The target is a DUF7660 domain-containing protein from Flavobacterium magnum, and the sequence shown may be one domain of it. The site is a mostly helical surface, formed largely near the N-terminus, that mixes charged and hydrophobic side chains.

Target sequence: MDTRIEATKNIRTRQDFIVFLNELLLEYRANGPEWENNNLENFLSALADCAEGIDGFYANTQPQMNAEEASWKIFADILMSARIYE

The binder is a nanobody (VHH) that starts as: QVQLQESGGGLVQAGGSLRLSCAASERDENVIGIGWFRQAPGREREFLAQITRIIGSTYYAESVKDRTTISRDNAKNTVYLEMNNLNADDTGIYFCAALVLGEGFTEEEYKYWGQGTQVTVSS

Predicted structure:
Amino acid sequence: MDTRIEATKNIRTRQDFIVFLNELLLEYRANGPEWENNNLENFLSALADCAEGIDGFYANTQPQMNAEEASWKIFADILMSARIYE
Amino acid sequence: QVQLQESGGGLVQAGGSLRLSCAASERDENVIGIGWFRQAPGREREFLAQITRIIGSTYYAESVKDRTTISRDNAKNTVYLEMNNLNADDTGIYFCAALVLGEGFTEEEYKYWGQGTQVTVSS
């Protein structure tokens, strides 16, 4: 199962996103060297690329998602993808 | 207010497996994970595994990672610990605990604790 889909499926509110960000920080502290993009420059570059491509990701995995409607879930999906974007 | 209840303990044969459950009666929105710990008589409480609430990332103590799995069932609001290949050193009281936002990931930072369930490994 794609862990990115499971990780963000219940993010709806600002509070959900705050908890998500803290969990992402914990993951970085524990396993950060295993992220493809584990420094600020690479991560920021990956964020931009993932934001550009998120519509294709949704078309393939979650076709009900609309990349043009900003939401806490879309922001979280972009962040999760940026860890491993190549 | 979070209340945690462990279950699944008891007498287990050496070489066997255990599966413990940690059920939460209610979740504080600031809880970010559930951890499992154990304590043998006369020893300090030892971290075993943790799973985070939203992302579901798992973390294991090095001493048990090769035979331990932590998992969750969100529909049942329950976290599970499975451990295989048990031996006498695994005897002790097993606790689950809730990690609260902003307190870190050490034993000193877990806020809510269950009462514990006894696991006894016999030969």

All structures and binding outcomes here are computed predictions, not experimental measurements. Numbering runs sequentially along each chain, without an antibody scheme. Residues belong to the binder unless marked as the target's. Each mutant is built on and compared with the baseline, the best design so far.

## Mutant 1

Q: In CDR2, Ile54 lies against target Ile11, Val19, Phe20 and Glu23, and Ile55 against target Ala7, Phe20, Glu23 and Leu24. CDR3's Leu99 grazes target Leu26. What do p.Ile54Thr, p.Ile55Leu and p.Leu99Asn do?

A: They are predicted to be tolerated, and the baseline stays. Thr54 trades some packing for another hydrogen bond to target Glu23, Leu55 reaches target Met80, and Asn99 has no lasting contact. Gains and losses may cancel.

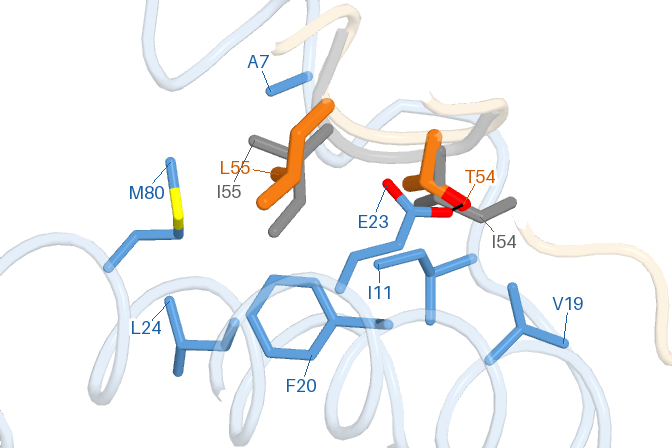
Edits p.Ile54Thr and p.Ile55Leu near target Phe20 and Glu23, with old side chains gray, new ones orange and target residues blue. Each close-up shows one of several predicted models, with close polar atoms joined by dashes; only those that persist from model to model count as bonds in the text.

## Mutant 2

Q: Besides its packing, Ile54 has a backbone hydrogen bond to target Glu23. How does p.Ile54Lys fare?

A: It is a better predicted binder and becomes the baseline. Lys54 keeps those contacts and adds target Asp16, while framework Asn74 gains a hydrogen bond to target Glu6. Lysine probably suits this spot because its long stem can pack while its charge complements nearby acids.

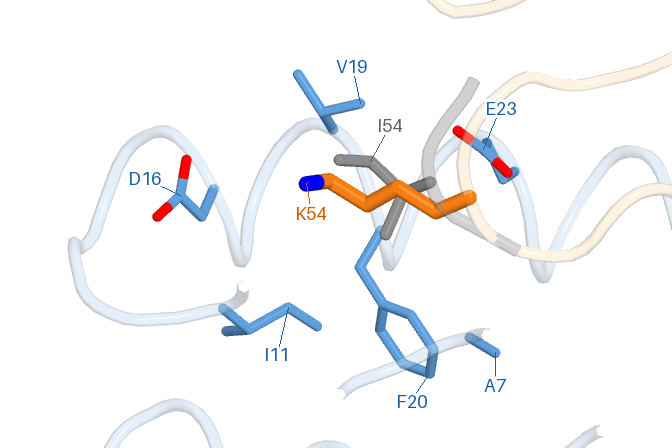
Edit p.Ile54Lys with target Asp16, Phe20 and Glu23.

## Mutant 3

Q: Glu29 in CDR1 rests against target Gln15. What follows from p.Glu29Ser?

A: Predicted binding is essentially unchanged, so the baseline stands. Ser29 only brushes target Gln15 and Val19, suggesting that the glutamate contributes little.

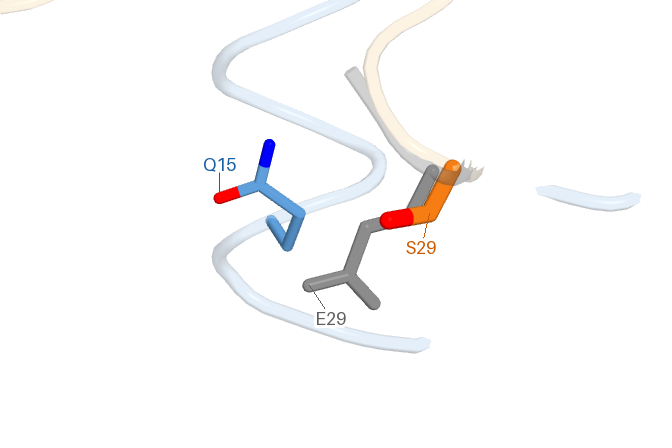
Edit p.Glu29Ser beside target Gln15.

## Mutant 4

Q: Glu29 meets target Gln15. In CDR2, Gln50 skims target Leu26, while Thr52 touches that leucine and hydrogen-bonds to target Glu23. What about p.Glu29Ile, p.Gln50Ile and p.Thr52His?

A: This mutant comes out far behind in the prediction, with no reliable placement on the target. Losing Thr52's hydroxyl could matter, but the edits are not separated.

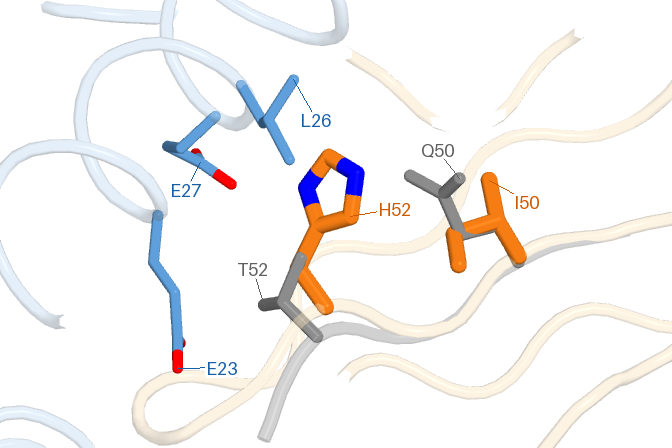
Edits p.Thr52His and p.Gln50Ile, overlaid on the baseline's pose, with target Glu23 and Leu26.

## Mutant 5

Q: Glu29 touches target Gln15, Arg53 in CDR2 bonds through its backbone to target Glu23, and Glu108 in CDR3 grazes target Leu26 and Arg29. What do p.Glu29Ser, p.Arg53Phe and p.Glu108Gln bring?

A: The modelled interaction gets stronger, and all three carry forward. Gln108 hydrogen-bonds to target Asn22 and Tyr59 meets target Ala30, while Ser29 and Phe53 make only faint contact. The new pairing of amides may help, though no edit can be credited alone.

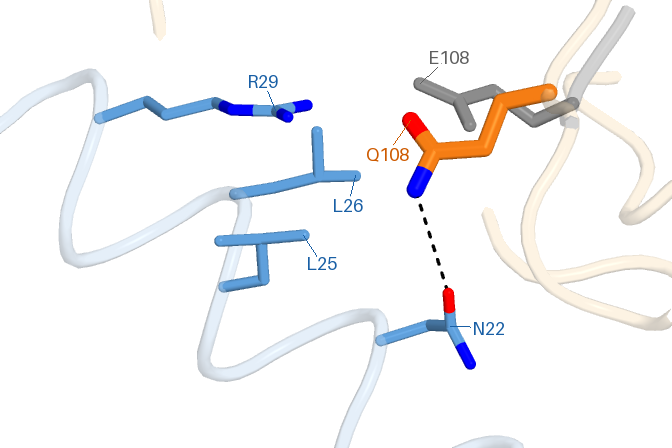
Edit p.Glu108Gln with target Asn22, Leu26 and Arg29.

## Mutant 6

Q: Glu107 in CDR3 has no persistent target contact. What does p.Glu107Thr do?

A: It comes out level in the prediction and is not adopted. Thr107 also stays clear of the target, which probably explains the indifference.

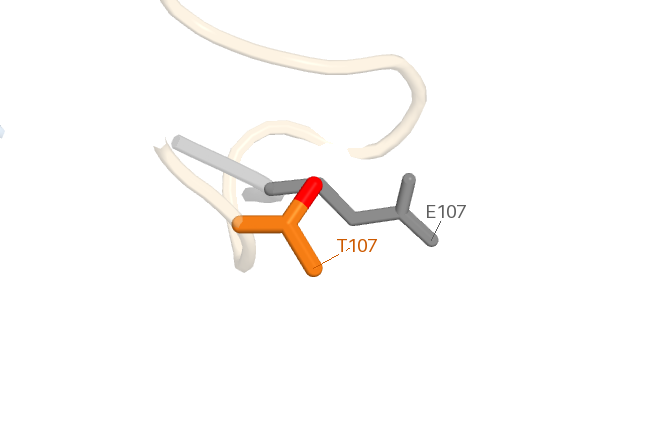
Edit p.Glu107Thr, with no target residue near enough to draw.

## Mutant 7

Q: Ser57 in CDR2 leans on target Glu27 and hydrogen-bonds to it. How does p.Ser57Thr compare?

A: The edit is predicted to improve binding and joins the baseline. The contacts are unchanged, so they do not explain the gain. Threonine's extra methyl may help hold the hydroxyl in position.

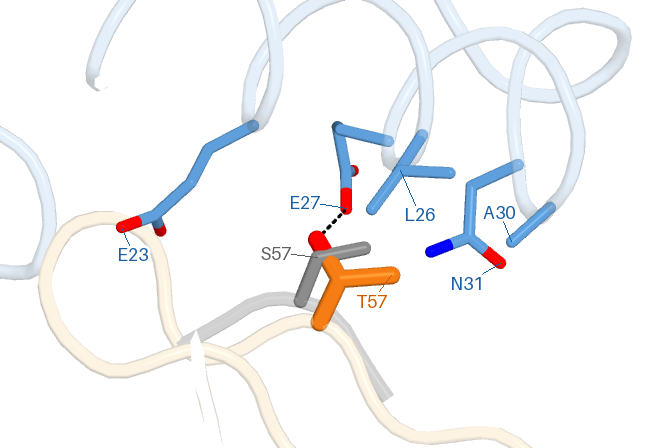
Edit p.Ser57Thr with target Leu26, Glu27 and Ala30.

## Mutant 8

Q: Thr52 sits against target Glu23 and hydrogen-bonds to it. What happens with p.Thr52Leu?

A: The result is a far poorer predicted binder, without a dependable bound structure. Leucine is larger and has no hydroxyl, so it probably both removes the bond and crowds the carboxylate.

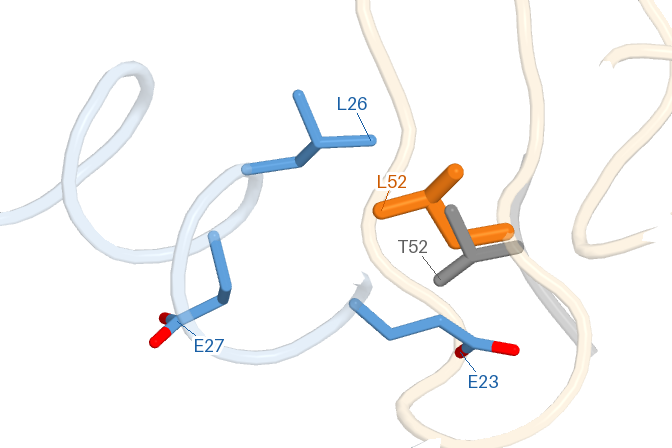
Edit p.Thr52Leu among target Glu23, Leu26 and Glu27.

## Mutant 9

Q: Thr52 bonds to target Glu23, Ile55 now covers target Phe20, Glu23, Leu24, Glu27 and Met80, and Leu99 skims target Leu26. What comes of p.Thr52Val, p.Ile55Val and p.Leu99Asn?

A: They are predicted to be severely damaging, and the binder's position becomes uncertain. Valine resembles threonine in shape but lacks its hydroxyl, which again hints at that bond, although the other edits may contribute.

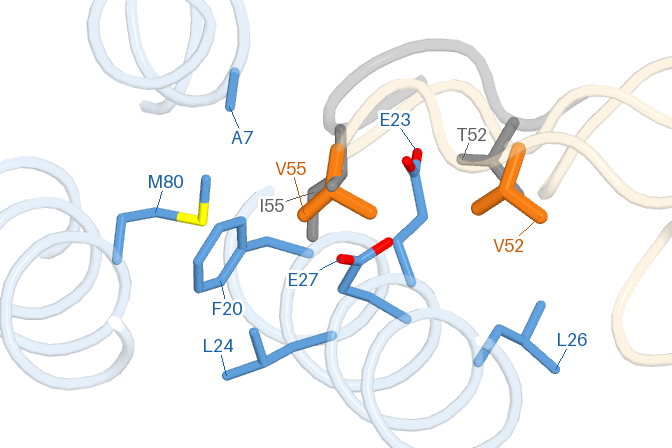
Edits p.Ile55Val and p.Thr52Val, superimposed on the baseline's pose, with target Phe20 and Glu23.

## Mutant 10

Q: Leu99 makes glancing contact with target Leu26. What is the effect of p.Leu99Ile?

A: The modelled interaction gets weaker. Ile99 loses that contact, Gln108 its bond to target Asn22, and CDR1's Ile32 its packing against target Glu23. Branching next to the backbone may displace the surrounding loops.

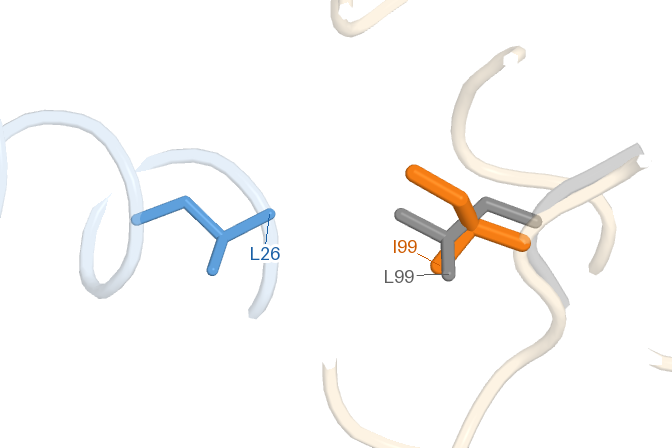
Edit p.Leu99Ile near target Leu26.

## Mutant 11

Q: Gly56 in CDR2 just reaches target Glu23. Where does p.Gly56Thr land?

A: It comes out behind in the prediction. Thr56 remains peripheral, but Lys54 leaves target Ala7, Asn74 loses its bond to target Glu6, and Ile32 shifts from target Glu23 to Val19. Glycine may permit a loop shape that threonine strains.

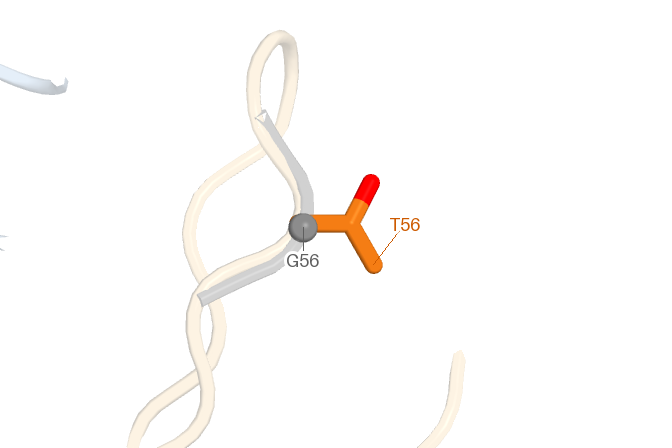
Edit p.Gly56Thr, with no target residue close enough to show.

## Mutant 12

Q: Leu101 in CDR3 lies against target Asn22. What does p.Leu101Ala change?

A: It is predicted to be tolerated, without replacing the baseline. Ala101 keeps the contact, Ile32 gains target Val19 and Asn22, and Glu107 forms a salt bridge with target Arg29. Leucine's bulk seems dispensable, or is compensated.

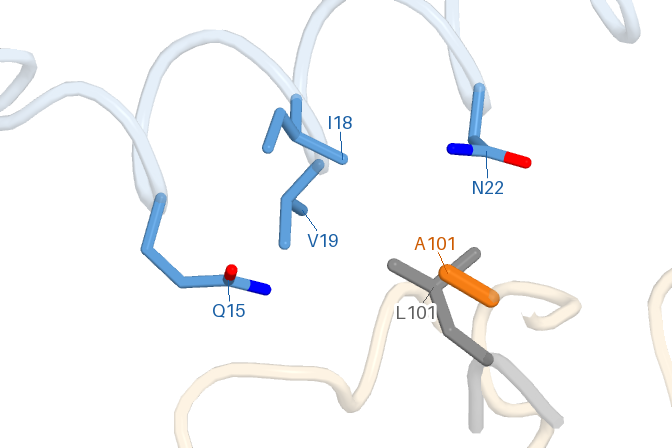
Edit p.Leu101Ala with target Val19 and Asn22.

## Mutant 13

Q: Ser29 brushes target Gln15 and Val19, Gln50 grazes target Leu26, Thr57 bonds to target Glu27, and Tyr59 currently lacks a stable contact. How do p.Ser29Ile, p.Gln50Arg, p.Thr57Glu and p.Tyr59Leu fare?

A: Together they are predicted to impair binding greatly, and no trustworthy complex emerges. Repulsion between Glu57 and target Glu27 is one plausible cause among several.

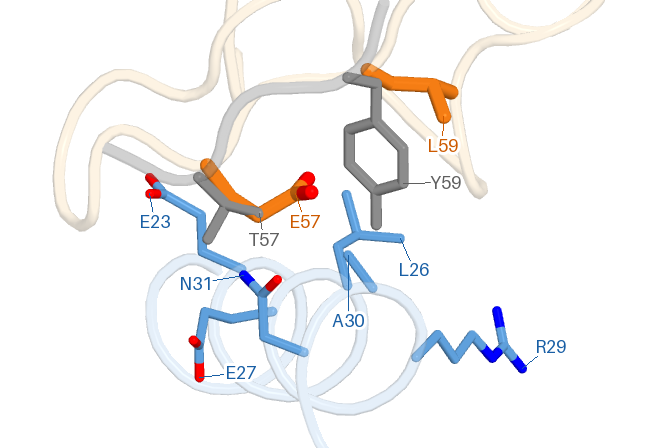
Edits p.Thr57Glu and p.Tyr59Leu with target Glu27 and Ala30.

## Mutant 14

Q: Thr57 packs and hydrogen-bonds with the acidic target Glu27. What about p.Thr57Arg?

A: The modelled interaction gets much weaker, with no convincing placement. Although the charges are opposite, arginine is probably too large for a spot that accepts serine and threonine.

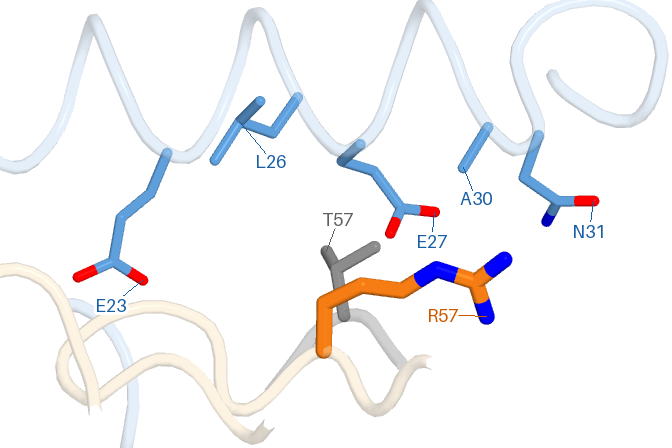
Edit p.Thr57Arg with target Glu27, Ala30 and Asn31.

## Mutant 15

Q: Leu99 still skims target Leu26. How does p.Leu99Val compare?

A: It is a poorer predicted binder. Val99 has no stable contact, and again Ile32 parts from target Glu23 and Gln108 loses its bond to target Asn22. Valine branches as isoleucine does, supporting the idea that leucine's shape positions its neighbours.

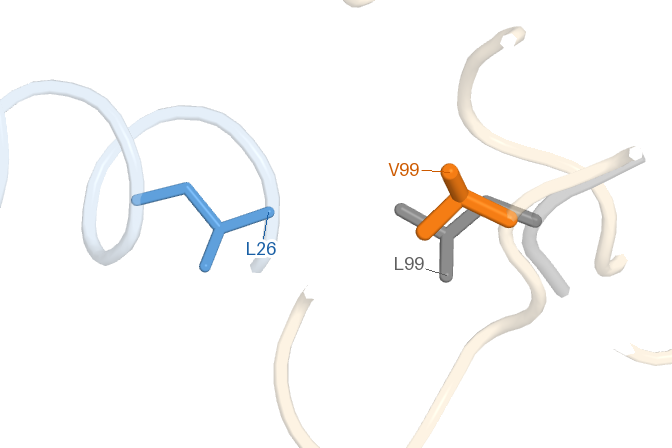
Edit p.Leu99Val near target Leu26.

## Mutant 16

Q: Phe53 grazes target Glu23, Lys54 lies along target Ala7, Val19, Phe20 and Glu23, and Thr57 engages target Glu27. What happens when p.Phe53Arg, p.Lys54Ile and p.Thr57Ser restore the starting residues?

A: The mutant falls far behind in the prediction. Arg53 regains target Val19 and its backbone bond, and Ile54 still packs, but Ser57 keeps only its hydrogen bond and Asn74's bond to target Glu6 disappears. Undoing two individually favorable edits probably accounts for much of the loss.

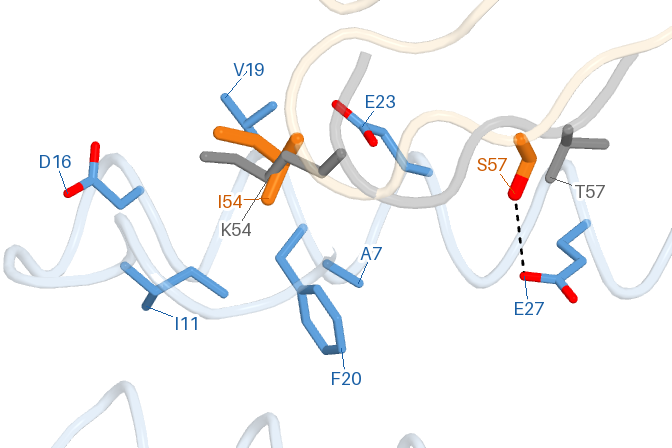
Edits p.Lys54Ile and p.Thr57Ser with target Phe20, Glu23 and Glu27.

## Mutant 17

Q: Ile55 covers the patch around target Leu24 and Met80, Thr57 bonds to target Glu27, Tyr59 has no regular partner, and Leu101 touches target Asn22. What do p.Ile55Val, p.Thr57Gly, p.Tyr59Thr and p.Leu101Val do?

A: They are predicted to be highly damaging. Val55 no longer reaches target Leu24 or Met80, and Gly57 loses the hydrogen bond. Thr59 skims target Ala30, and Val101 keeps its contact. The losses at 55 and 57 are likely causes, though neither is isolated.

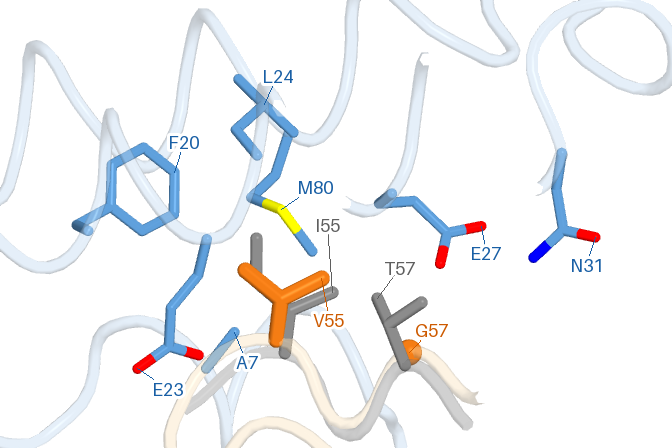
Edits p.Ile55Val and p.Thr57Gly with target Leu24, Glu27 and Met80.

## Mutant 18

Q: Lys54 contacts target Ala7, Val19, Phe20 and Glu23. What does p.Lys54Ile do alone?

A: It is predicted to impair binding. Ile54 keeps most of the packing but misses target Ala7, and Asn74 loses its bond to target Glu6. This mirrors mutant 2 and fits a preference for a long, positive side chain.

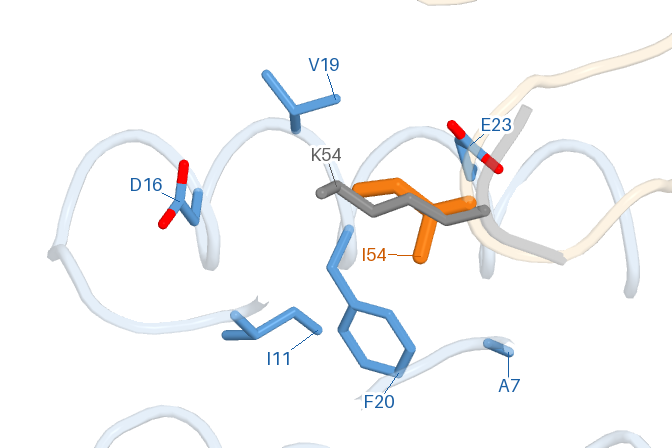
Edit p.Lys54Ile with target Ala7, Asp16 and Glu23.

## Mutant 19

Q: Ile32 rests on target Glu23, Phe53 grazes it, and CDR3's Thr106 and Glu107 have no lasting contacts. What follows from p.Ile32Val, p.Phe53Ile, p.Thr106Gly and p.Glu107Thr?

A: The set is predicted to be advantageous and becomes the baseline. Val32 and Ile53 keep their predecessors' contacts. Gly106 makes a backbone hydrogen bond to target Arg29, Thr107 brushes target Asn22, and Gln108 settles against target Leu26. Glycine may let CDR3 approach more closely, but the credit belongs to the set.

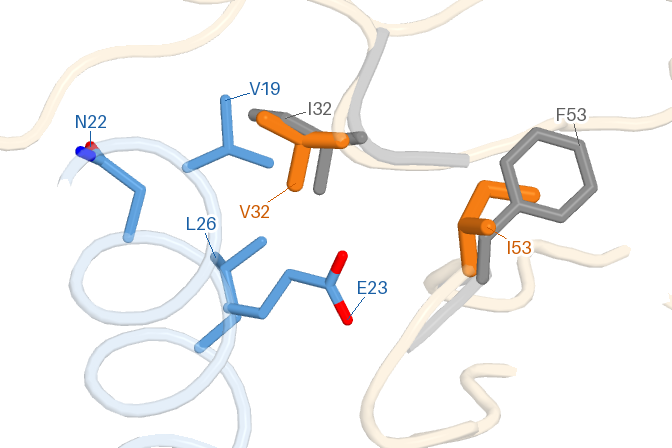
Edits p.Ile32Val and p.Phe53Ile with target Val19 and Glu23.

Mutant 19 is the best design overall, a far better predicted binder than the start, with a confidently modelled interface. Relative to the start it carries p.Glu29Ser, p.Ile32Val, p.Arg53Ile, p.Ile54Lys, p.Ser57Thr, p.Thr106Gly, p.Glu107Thr and p.Glu108Gln.

Final sequence: QVQLQESGGGLVQAGGSLRLSCAASERDSNVVGIGWFRQAPGREREFLAQITIKIGTTYYAESVKDRTTISRDNAKNTVYLEMNNLNADDTGIYFCAALVLGEGFGTQEYKYWGQGTQVTVSS

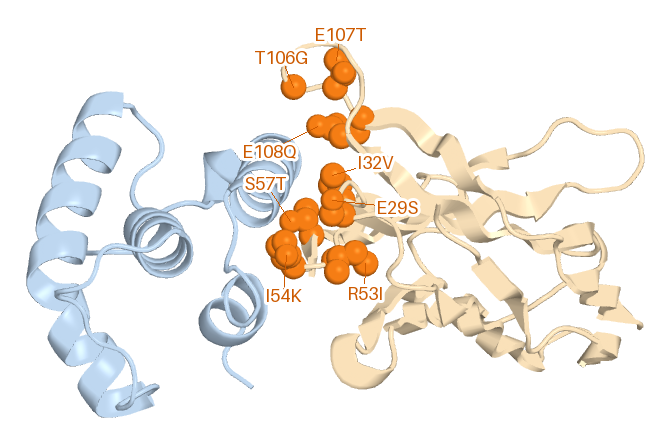
The final complex, with the target pale blue, the binder pale orange and side chains that differ from the start as orange spheres.

The predictions favor an interface carried by CDR2 around target Glu23 and Glu27. Small hydroxyl-bearing side chains suit these acids, with threonine the best tried at both 52 and 57. Positions 54 and 55 hold target Glu23 through their backbones. Lysine is preferred to isoleucine at 54, while 55 suits a sizeable hydrophobic side chain reaching target Phe20 and Met80.

At the edges, the favored design bonds Asn30 to target Gln15, Asn74 to target Glu6, Gly106 to target Arg29 and Gln108 to target Asn22, though the edits at 106 and 108 are tested only in combination. Positions 29, 101 and 107 accept smaller residues. The predictions argue against bulk or loss of the hydroxyl at 52 and 57, threonine in place of Gly56, and isoleucine or valine in place of Leu99, even though Gly56 and Leu99 scarcely meet the target.